Scientist: The target is uroporphyrinogen-III synthase from Acidianus, an enzyme of tetrapyrrole biosynthesis.

Its sequence is: MKILFLRPEGSKIPIIPNHEVINIPLFKPVCIEYDNKKIQEYQSIAFTSINAVKCFNDFDKIQNKKVFSIGESTFNELKSKGIISEFPDNYDSINLAYLILHEKVKSVVAIRSKKASRDMSNILSKEINYDEIYDYDLVLDKENIIKAIELLNCKVDIVVLSSSEIAKTVADYLKNDCYKIISIGPMTTKTLSQIRSDIHVYQSRKYDIDGIVELINEIARV

The starting design is an 88-residue minibinder: MSDVEFTPEQLDVLVDAVADAYFTLGDPDSADFLDDFRESDALAYFAEESGVSEEDAYEEAKRYVEFNAGDGTMASVNFSDRSYFEDR

Here is the predicted structure of the unmutated complex.
């Protein structure tokens, strides 16, 4: 069978023996332009994701700065760029903020997603000179949505909806009579049913990729 | 306060919402996961389905994530593991 996944770029895609798995990412990280002059105003810098590192273009300006990373994977990405960083024992923005405070730096600029929350800002802005630079965003991939719509026109055997956001994005293009539709869980199923009451959905029991693969194998036996 | 008790049925909604947000975001080093979840439609869904405030829903979701991820990444969370339900 041909099985369509619509997971974000860089996501793990299962290998399912005897089936063709196709992934068309509907969403992608996109590097965005930022004002690099802010970097010079801060004595230290923090990176809060791998994508923040990948989209950063000013590594030559931070060689002499104290560098923080949110976790081990972000640390390793920085290390591949020749930058050694310090990261907290627990990999979240709150623990990163407390690590920064413990180091008693006078100022820090954090490199983050455009959609970053305020939790880190709420902790740090009370105590030190803190600012954020947004160097990436997660956006709809216009070329890939066209490719996905073409496949959704009865060119696959199974369509996997691995989140409610994916379900919303493709709901108007789904067919009810030429493939089976799998959802990862109840939120995804409910989201689709509010838009398309005419579509039957096979819901995963485990709310993860393993639950999806189990359903695919069950469907393949019928 | 975050001392609201949740039923096993409401905790199942929590797992659904956290998994939905995780598979949307796709970042295995998601130390930003809880920050992104706080602003998500998944948190709003969990709060509405449970009949609680978004603040109380968020605090429960944070506790769940911290229990299951430990000091690891969200990629290590086993959403079919219900041991959190027994500790609550």
């Amino acid at each position: 069978m041909k099985i369509l996944f619509l997971r974000p770029e860089g996501s793990k895609i299962p290998i399912i023996p005897n089936h063709e798995v196709i992934n068309i990412p509907l969403f992608k990280p996109v590097c965005i332009e930022y004002d690099n002059k802010k970097i010079q105003e801060y004595q230290s810098i923090a990176f809060t994701s791998i994508n923040a590192v990948k989209c950063f273009n000013d590594f030559d300006k931070i060689q002499n700065k104290k560098v923080f990373s949110i976790g081990e994977s972000t640390f390793n990405e920085l290390k591949s760029k020749g930058i050694i960083s310090e990261f907290p024992d627990n990999y979240d923005s709150i623990n990163l903020a407390y690590l920064i405070l413990h180091e008693k730096v006078k100022s820090v600029v954090a490199i983050r997603s455009k959609k970053a929350s305020r939790d880190m800002s709420n902790i740090l802005s009370k105590e030190i000179n803190y600012d954020e630079i947004y160097d990436y965003d997660l956006v709809l991939d216009k070329e890939n949505i066209i490719k996905a719509i073409e496949l959704l026109n009865c060119k696959v055997d199974i369509v996997v909806l691995s989140s409610s956001e994916i379900a919303k994005t493709v709901a108007d293009y789904l067919k009810n009579d030429c493939y089976k539709i799998i959802s990862i869980g109840p939120m995804t199923t409910k989201t689709l049913s509010q838009i398309r009451s005419d579509i039957h959905v096979y819901q995963s029991r485990k709310y993860d990729i393993d639950g999806i693969v189990e359903l695919i194998n069950e469907i393949a036996r019928v | 306060m975050s001392d609201v008790e949740f039923t096993p049925e409401q905790l199942d909604v929590l797992v659904d919402a956290v998994a939905d947000a995780y598979f949307t975001l796709g970042d295995p080093d998601s130390a930003d996961f809880l920050d992104d979840f706080r602003e998500s439609d998944a948190l709003a869904y969990f709060a509405e389905e449970s009949g609680v405030s978004e603040e109380d829903a968020y605090e429960e979701a944070k506790r769940y994530v911290e229990f299951n991820a430990g000091d690891g990444t969200m990629a290590s969370v086993n959403f079919s593991d219900r041991s959190y339900f027994e500790d609550r």

Where does it sit?

Colleague: Across a site made mostly of loops and helices, where serines and charged side chains mix with nonpolar patches. Every verdict on binding here is a prediction from a modelled interface, so structures and outcomes are computed, not measured.

Scientist: Each step alters the current lead, the best binder so far. What does Tyr45→Lys do?

Colleague: Predicted affinity falls sharply. Tyr45, in the binder's third helix, rests against target Met187. The lysine variant has no reliable pose, but a flexible, charged chain is plausibly a poor replacement for an aromatic face against methionine.

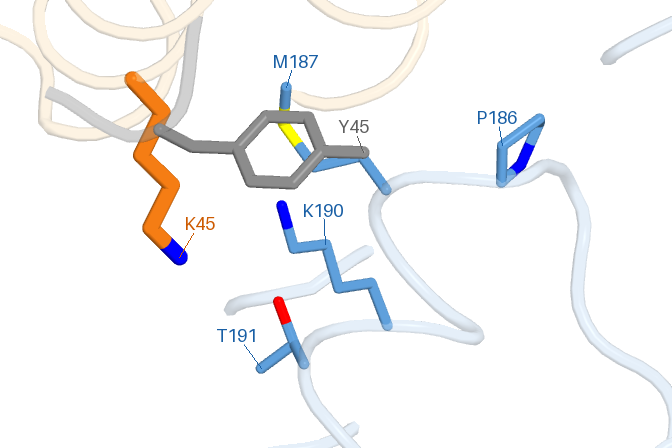
Tyr45→Lys, with the old side chain gray, the new one orange, and target Pro186, Met187, Lys190 and Thr191 blue. Each close-up shows one of several predicted models, with close polar atoms joined by dashes; the text goes by what most predictions agree on, which may be fewer bonds.

Scientist: What about Phe23→Leu + Ala31→Arg?

Colleague: The pair is predicted to be harmful. Phe23, in the binder's first helix, nestles among target Arg7, Ser162, Ile184, Asp208 and Ile209. Ala31, in the second, lies against target Ile70, Tyr91 and Asp92. Leucine may underfill its space or arginine may crowd its neighbours, but the new pose is uncertain and neither substitution is isolated.

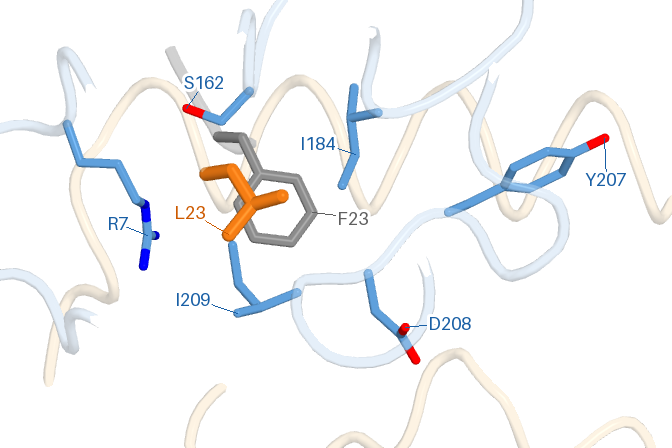
Phe23→Leu among target Arg7, Ser162, Ile184, Asp208 and Ile209.

Scientist: And Asp16→Gln + Asp35→Thr?

Colleague: Predicted affinity falls. In the first helix, binder Asp16 touches target Pro186, Met187 and Tyr207 and hydrogen-bonds to the Met187 backbone. In the second, Asp35 forms a salt bridge with target Arg112 and hydrogen bonds with Ser93 and Ser117. Losing either carboxylate could matter, though the variant cannot be placed with confidence.

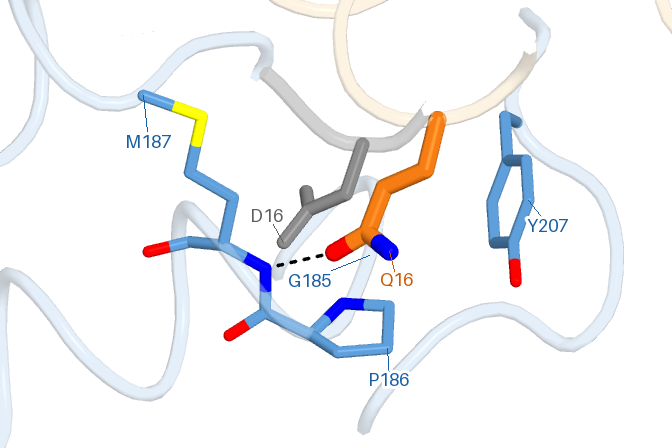
Asp16→Gln beside target Gly185, Pro186, Met187 and Tyr207.

Scientist: How does Tyr45→Gly fare?

Colleague: It is predicted to be very harmful. Glycine removes the side chain covering target Met187 and may also loosen the helix. No dependable pose emerges, but the lysine and glycine results together suggest that the tyrosine itself matters.

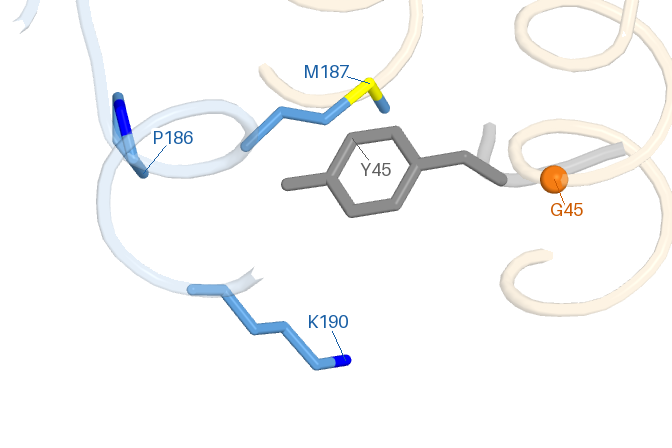
Tyr45→Gly near target Pro186, Met187 and Lys190.

Scientist: What comes of Asp29→Ala?

Colleague: It is predicted to be harmless, but brings no gain and is not kept. This binder loop residue leans on target Ser73 and hydrogen-bonds to Thr74, whereas alanine only grazes Ile50 and Ser73. The salt bridge from binder Arg38 to target Asp119 also disappears, so both polar links look dispensable.

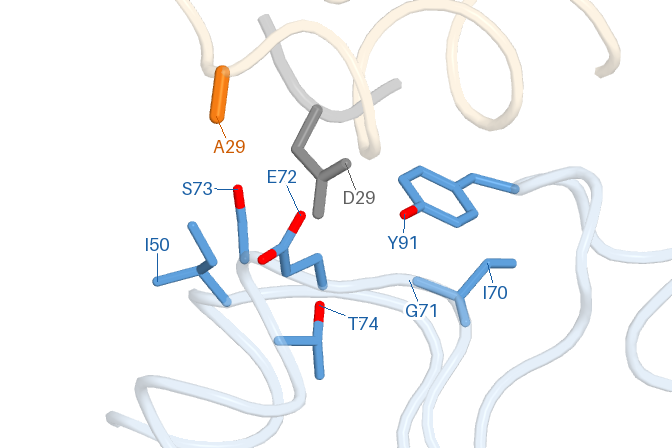
Asp29→Ala with nearby target residues including Ile50, Ser73 and Thr74.

Scientist: And Asp12→Met?

Colleague: Here predicted affinity falls. Binder Asp12, in the first helix, both touches target Tyr207 and hydrogen-bonds to it. Methionine keeps the touch but loses the bond, which is the likely cost. Binder Arg38 loses its salt bridge too, but that was tolerated in the previous step.

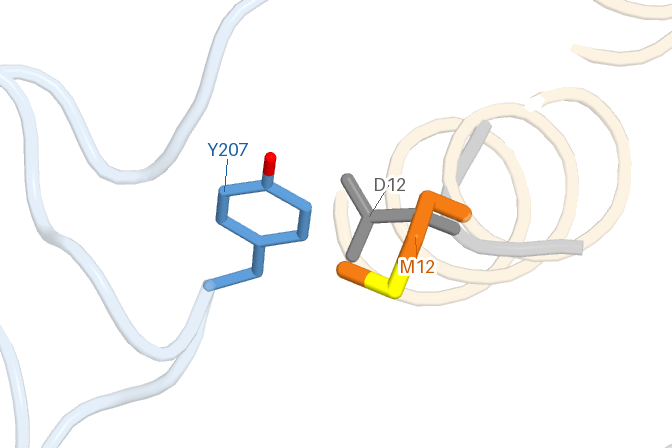
Asp12→Met beside target Tyr207.

Scientist: What happens with Asp27→Thr + Asp71→Ser?

Colleague: Together they are predicted to be harmful. Both sit in binder loops. Position 27 has no lasting contact with the target before or after, and position 71 goes from brushing target Tyr91 to brushing both Tyr91 and Glu72. These contacts don't explain the result.

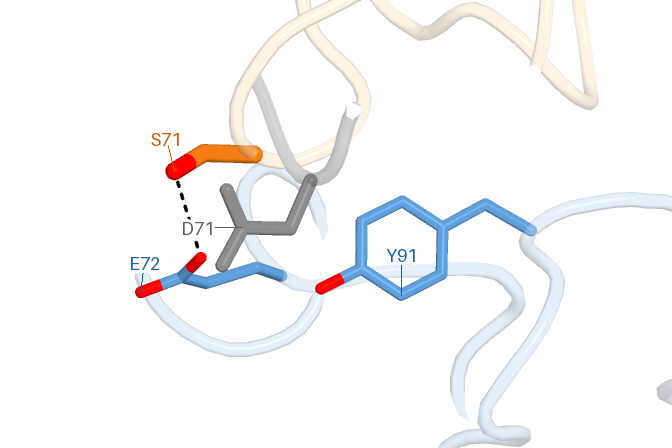
Asp71→Ser near target Glu72 and Tyr91, with the old binder laid onto the new pose.

Scientist: How about Ala42→Gly + Phe67→Arg?

Colleague: Expected affinity falls. Ala42, in the binder's third helix, touches target Met187, while Phe67, in the fourth, has no stable target partner. Glycine might weaken the packing, or arginine might disturb the binder's own fold. With two substitutions and no trustworthy pose, the cause stays open.

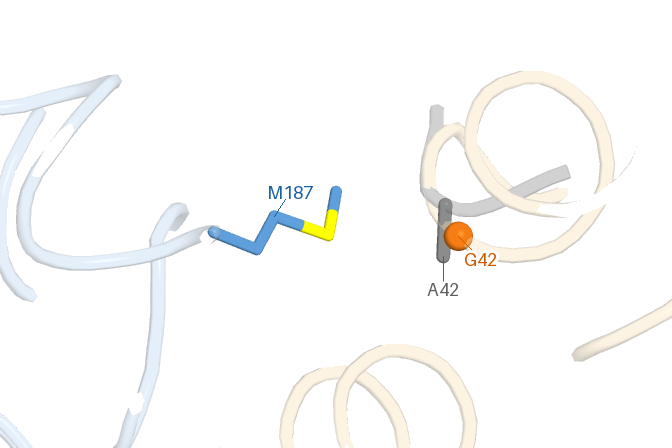
Ala42→Gly next to target Met187.

Scientist: And Ala42→Trp alone?

Colleague: That is predicted to be harmful as well. Tryptophan still meets target Met187, and binder Arg38 loses its apparently dispensable salt bridge. The large ring finds no additional partner, so this spot may simply suit a small side chain.

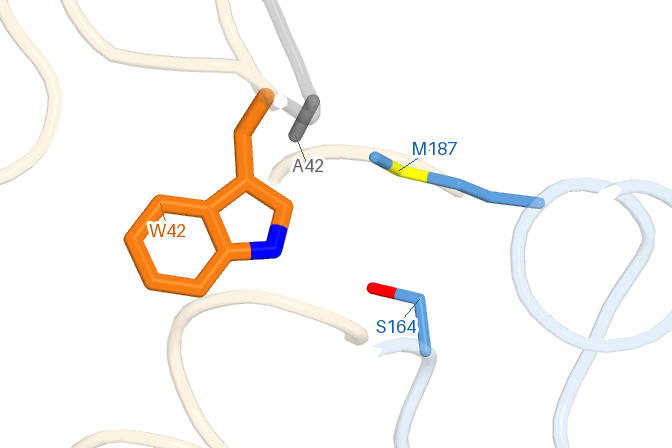
Ala42→Trp beside target Ser164 and Met187.

Scientist: What does Lys62→Gln + Ser80→Trp give?

Colleague: A fall in predicted affinity. In the binder's fourth helix, position 62 trades a glancing contact with target Ile94 for a hydrogen bond to Asp92. Loop position 80 lies against target Lys206 either way. The contacts offer no clear cause, and a new hydrogen bond evidently doesn't guarantee a gain.

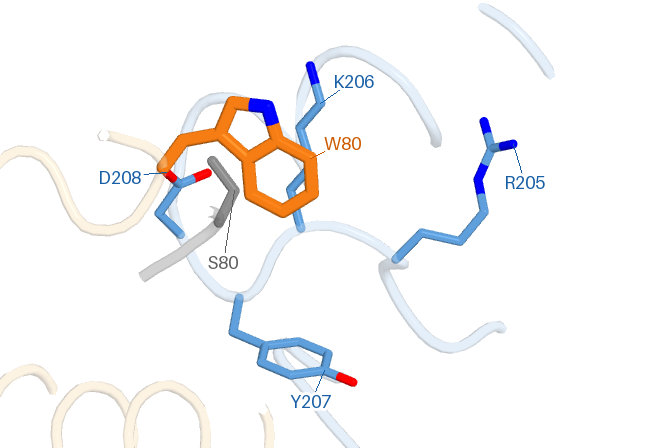
Ser80→Trp alongside target Arg205, Lys206, Tyr207 and Asp208.

Scientist: What about Asp16→Met + Tyr45→Met?

Colleague: Predicted affinity falls steeply. The binder gives up both the carboxylate that bonds to the backbone of target Met187 and the ring that rests on that residue. The new arrangement is uncertain, but flexible nonpolar chains apparently cannot cover both jobs.

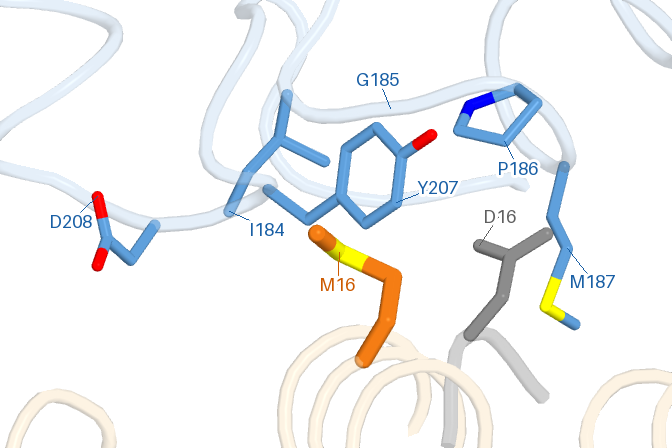
Asp16→Met with target residues including Pro186, Met187 and Tyr207.

Scientist: And Asp36→Leu?

Colleague: Predicted affinity rises sharply, and this becomes the current lead. Asp36, in the binder's second helix, has no persistent target contact, but leucine settles against target Lys115. Next door, binder Asp35 gains contact with target Ala116 and a hydrogen bond to the Ser117 backbone. Lysine has a long hydrocarbon stem, so leucine probably uses that surface and helps seat its neighbour. Removing a charge from a very acidic binder may also contribute.

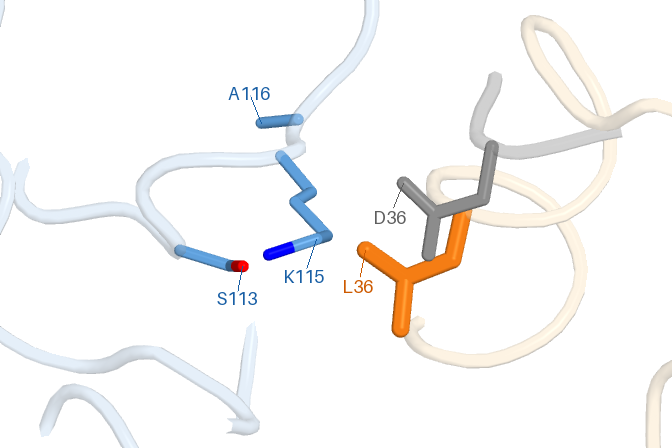
Asp36→Leu beside target Ser113, Lys115 and Ala116.

Scientist: With Leu36 carried forward, what does Asp35→Pro + Ser80→Tyr do?

Colleague: It is predicted to be very harmful. Proline only skims the target, losing the salt bridge to Arg112 and the hydrogen bonds to Ser93 and Ser117, and it may distort the helix. Binder position 80 swaps bonds to target Asp208 for bonds to the Arg205 and Tyr207 backbones. Elsewhere, binder Asp27 gains links to target Arg7 and Lys12, while binder Phe23, Arg38 and Phe79 lose some packing. Proline is the likelier culprit, though this step doesn't isolate it.

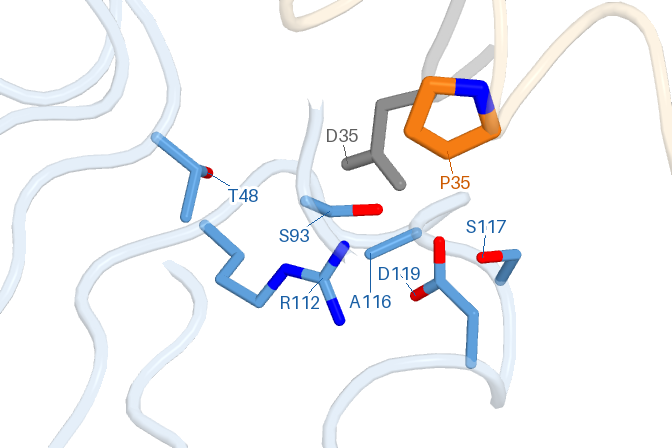
Asp35→Pro among target Ser93, Arg112, Ala116, Ser117 and Asp119.

Scientist: How does Val15→Met fare?

Colleague: Predicted affinity holds about level, so the current lead keeps valine. Either side chain reaches from the first helix to target Tyr207, suggesting that extra length is tolerated but adds little.

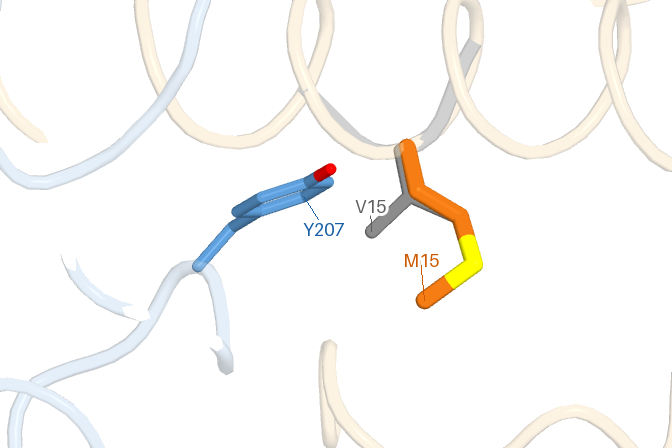
Val15→Met next to target Tyr207.

Scientist: And Asp16→Gly + Asp41→Asn?

Colleague: There is a large fall in predicted affinity. Glycine loses the hold on target Pro186 and Met187, including the backbone hydrogen bond, and scarcely reaches Tyr207. In the third helix, binder Asn41 replaces a like-charge approach to target Glu165 with a hydrogen bond but gives up a salt bridge to Lys168. Binder Phe79 and Ser80 also lose packing. Every step replacing Asp16 fares worse, which suggests it matters, although it never changes alone.

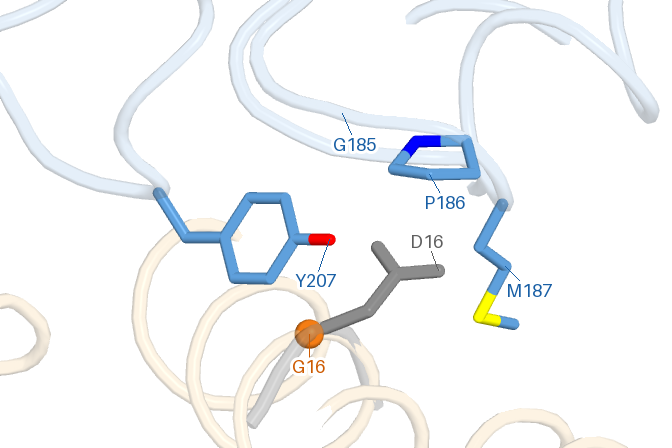
Asp16→Gly near target Gly185, Pro186, Met187 and Tyr207.

Scientist: What comes of Val15→Leu + Tyr45→Leu?

Colleague: The combination is predicted to be strongly harmful. The leucines keep the respective contacts with target Tyr207 and Met187, yet binder Ala42 loses its packing against Met187, as does Ser80 against target Lys206. Since position 15 tolerates methionine and single substitutions at 45 are costly, the missing tyrosine is the more probable cause.

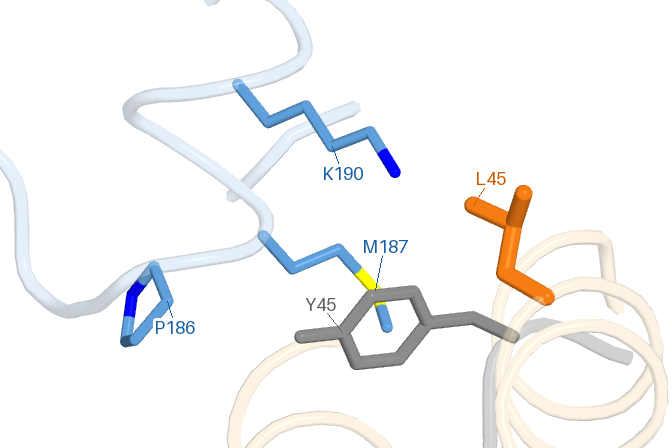
Tyr45→Leu beside target Pro186, Met187 and Lys190.

Scientist: What about Asp32→Glu + Glu39→Asp?

Colleague: The pair is predicted to be helpful, and both join the current lead. In the second helix, binder Glu32 keeps the contact with target Ser49 and adds hydrogen bonds to Asn51 and Tyr136. In the following loop, Asp39 stays against target Ser117 and adds a bond to the Arg118 backbone. Binder Asp35 also gains a backbone-to-backbone bond with target Ser117, and binder Tyr58 bonds to target Asp92. Charge is unchanged, so better-matched reach is a reasonable explanation, though neither substitution can be credited alone.

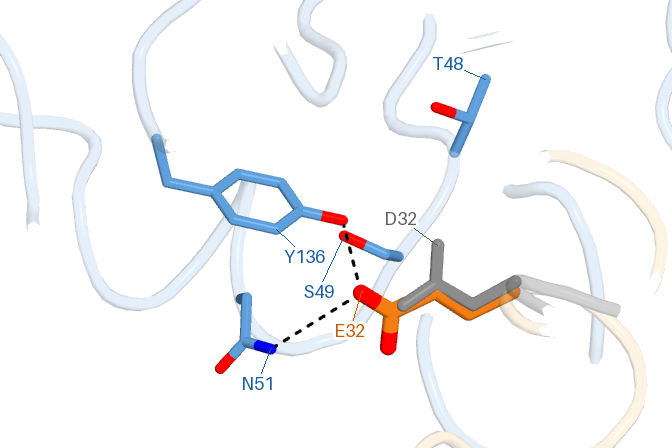
Asp32→Glu among target Thr48, Ser49, Asn51 and Tyr136.

Scientist: Which design comes out best overall?

Colleague: The one carrying Asp32→Glu + Asp36→Leu + Glu39→Asp. Its predicted binding is far better than the starting design's, and its interface is modelled with confidence.

Its sequence is: MSDVEFTPEQLDVLVDAVADAYFTLGDPDSAEFLDLFRDSDALAYFAEESGVSEEDAYEEAKRYVEFNAGDGTMASVNFSDRSYFEDR

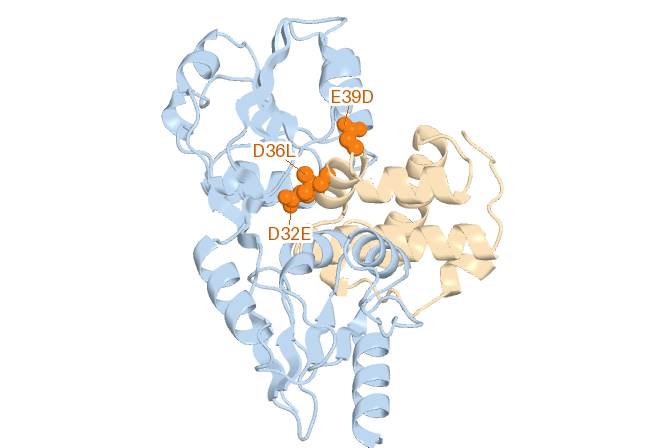
The whole final complex, with the target pale blue, the binder pale orange, and side chains that differ from the start as orange spheres.

Scientist: So what does this target want from a binder?

Colleague: Around target Met187, the predictions favor tyrosine at binder position 45, a small alanine at 42 and, less certainly, aspartate at 16 to bond to the backbone. At target Tyr207, they favor a hydrogen-bonding partner at binder position 12, with either valine or methionine at 15. Binder Phe23 and Ala31 supply further packing but are only changed together. Binder Asp20 and Thr24 bond to the patch around target Ser163 and Ser164 and remain untested.

Along the second helix and its loop, the clearest predicted gain comes from a nonpolar leucine at 36 against target Lys115. Around it, the predictions favor carboxylates of suitable length: Asp35 for target Arg112, Ser93 and Ser117, and Glu32 together with Asp39 for target Asn51, Tyr136 and the Arg118 backbone.

They disfavor replacing binder Tyr45, putting a bulky ring at 42 or trading the hydrogen bond at 12 for packing alone. Variants that put glycine or proline into the contacting helices also all have lower predicted affinity.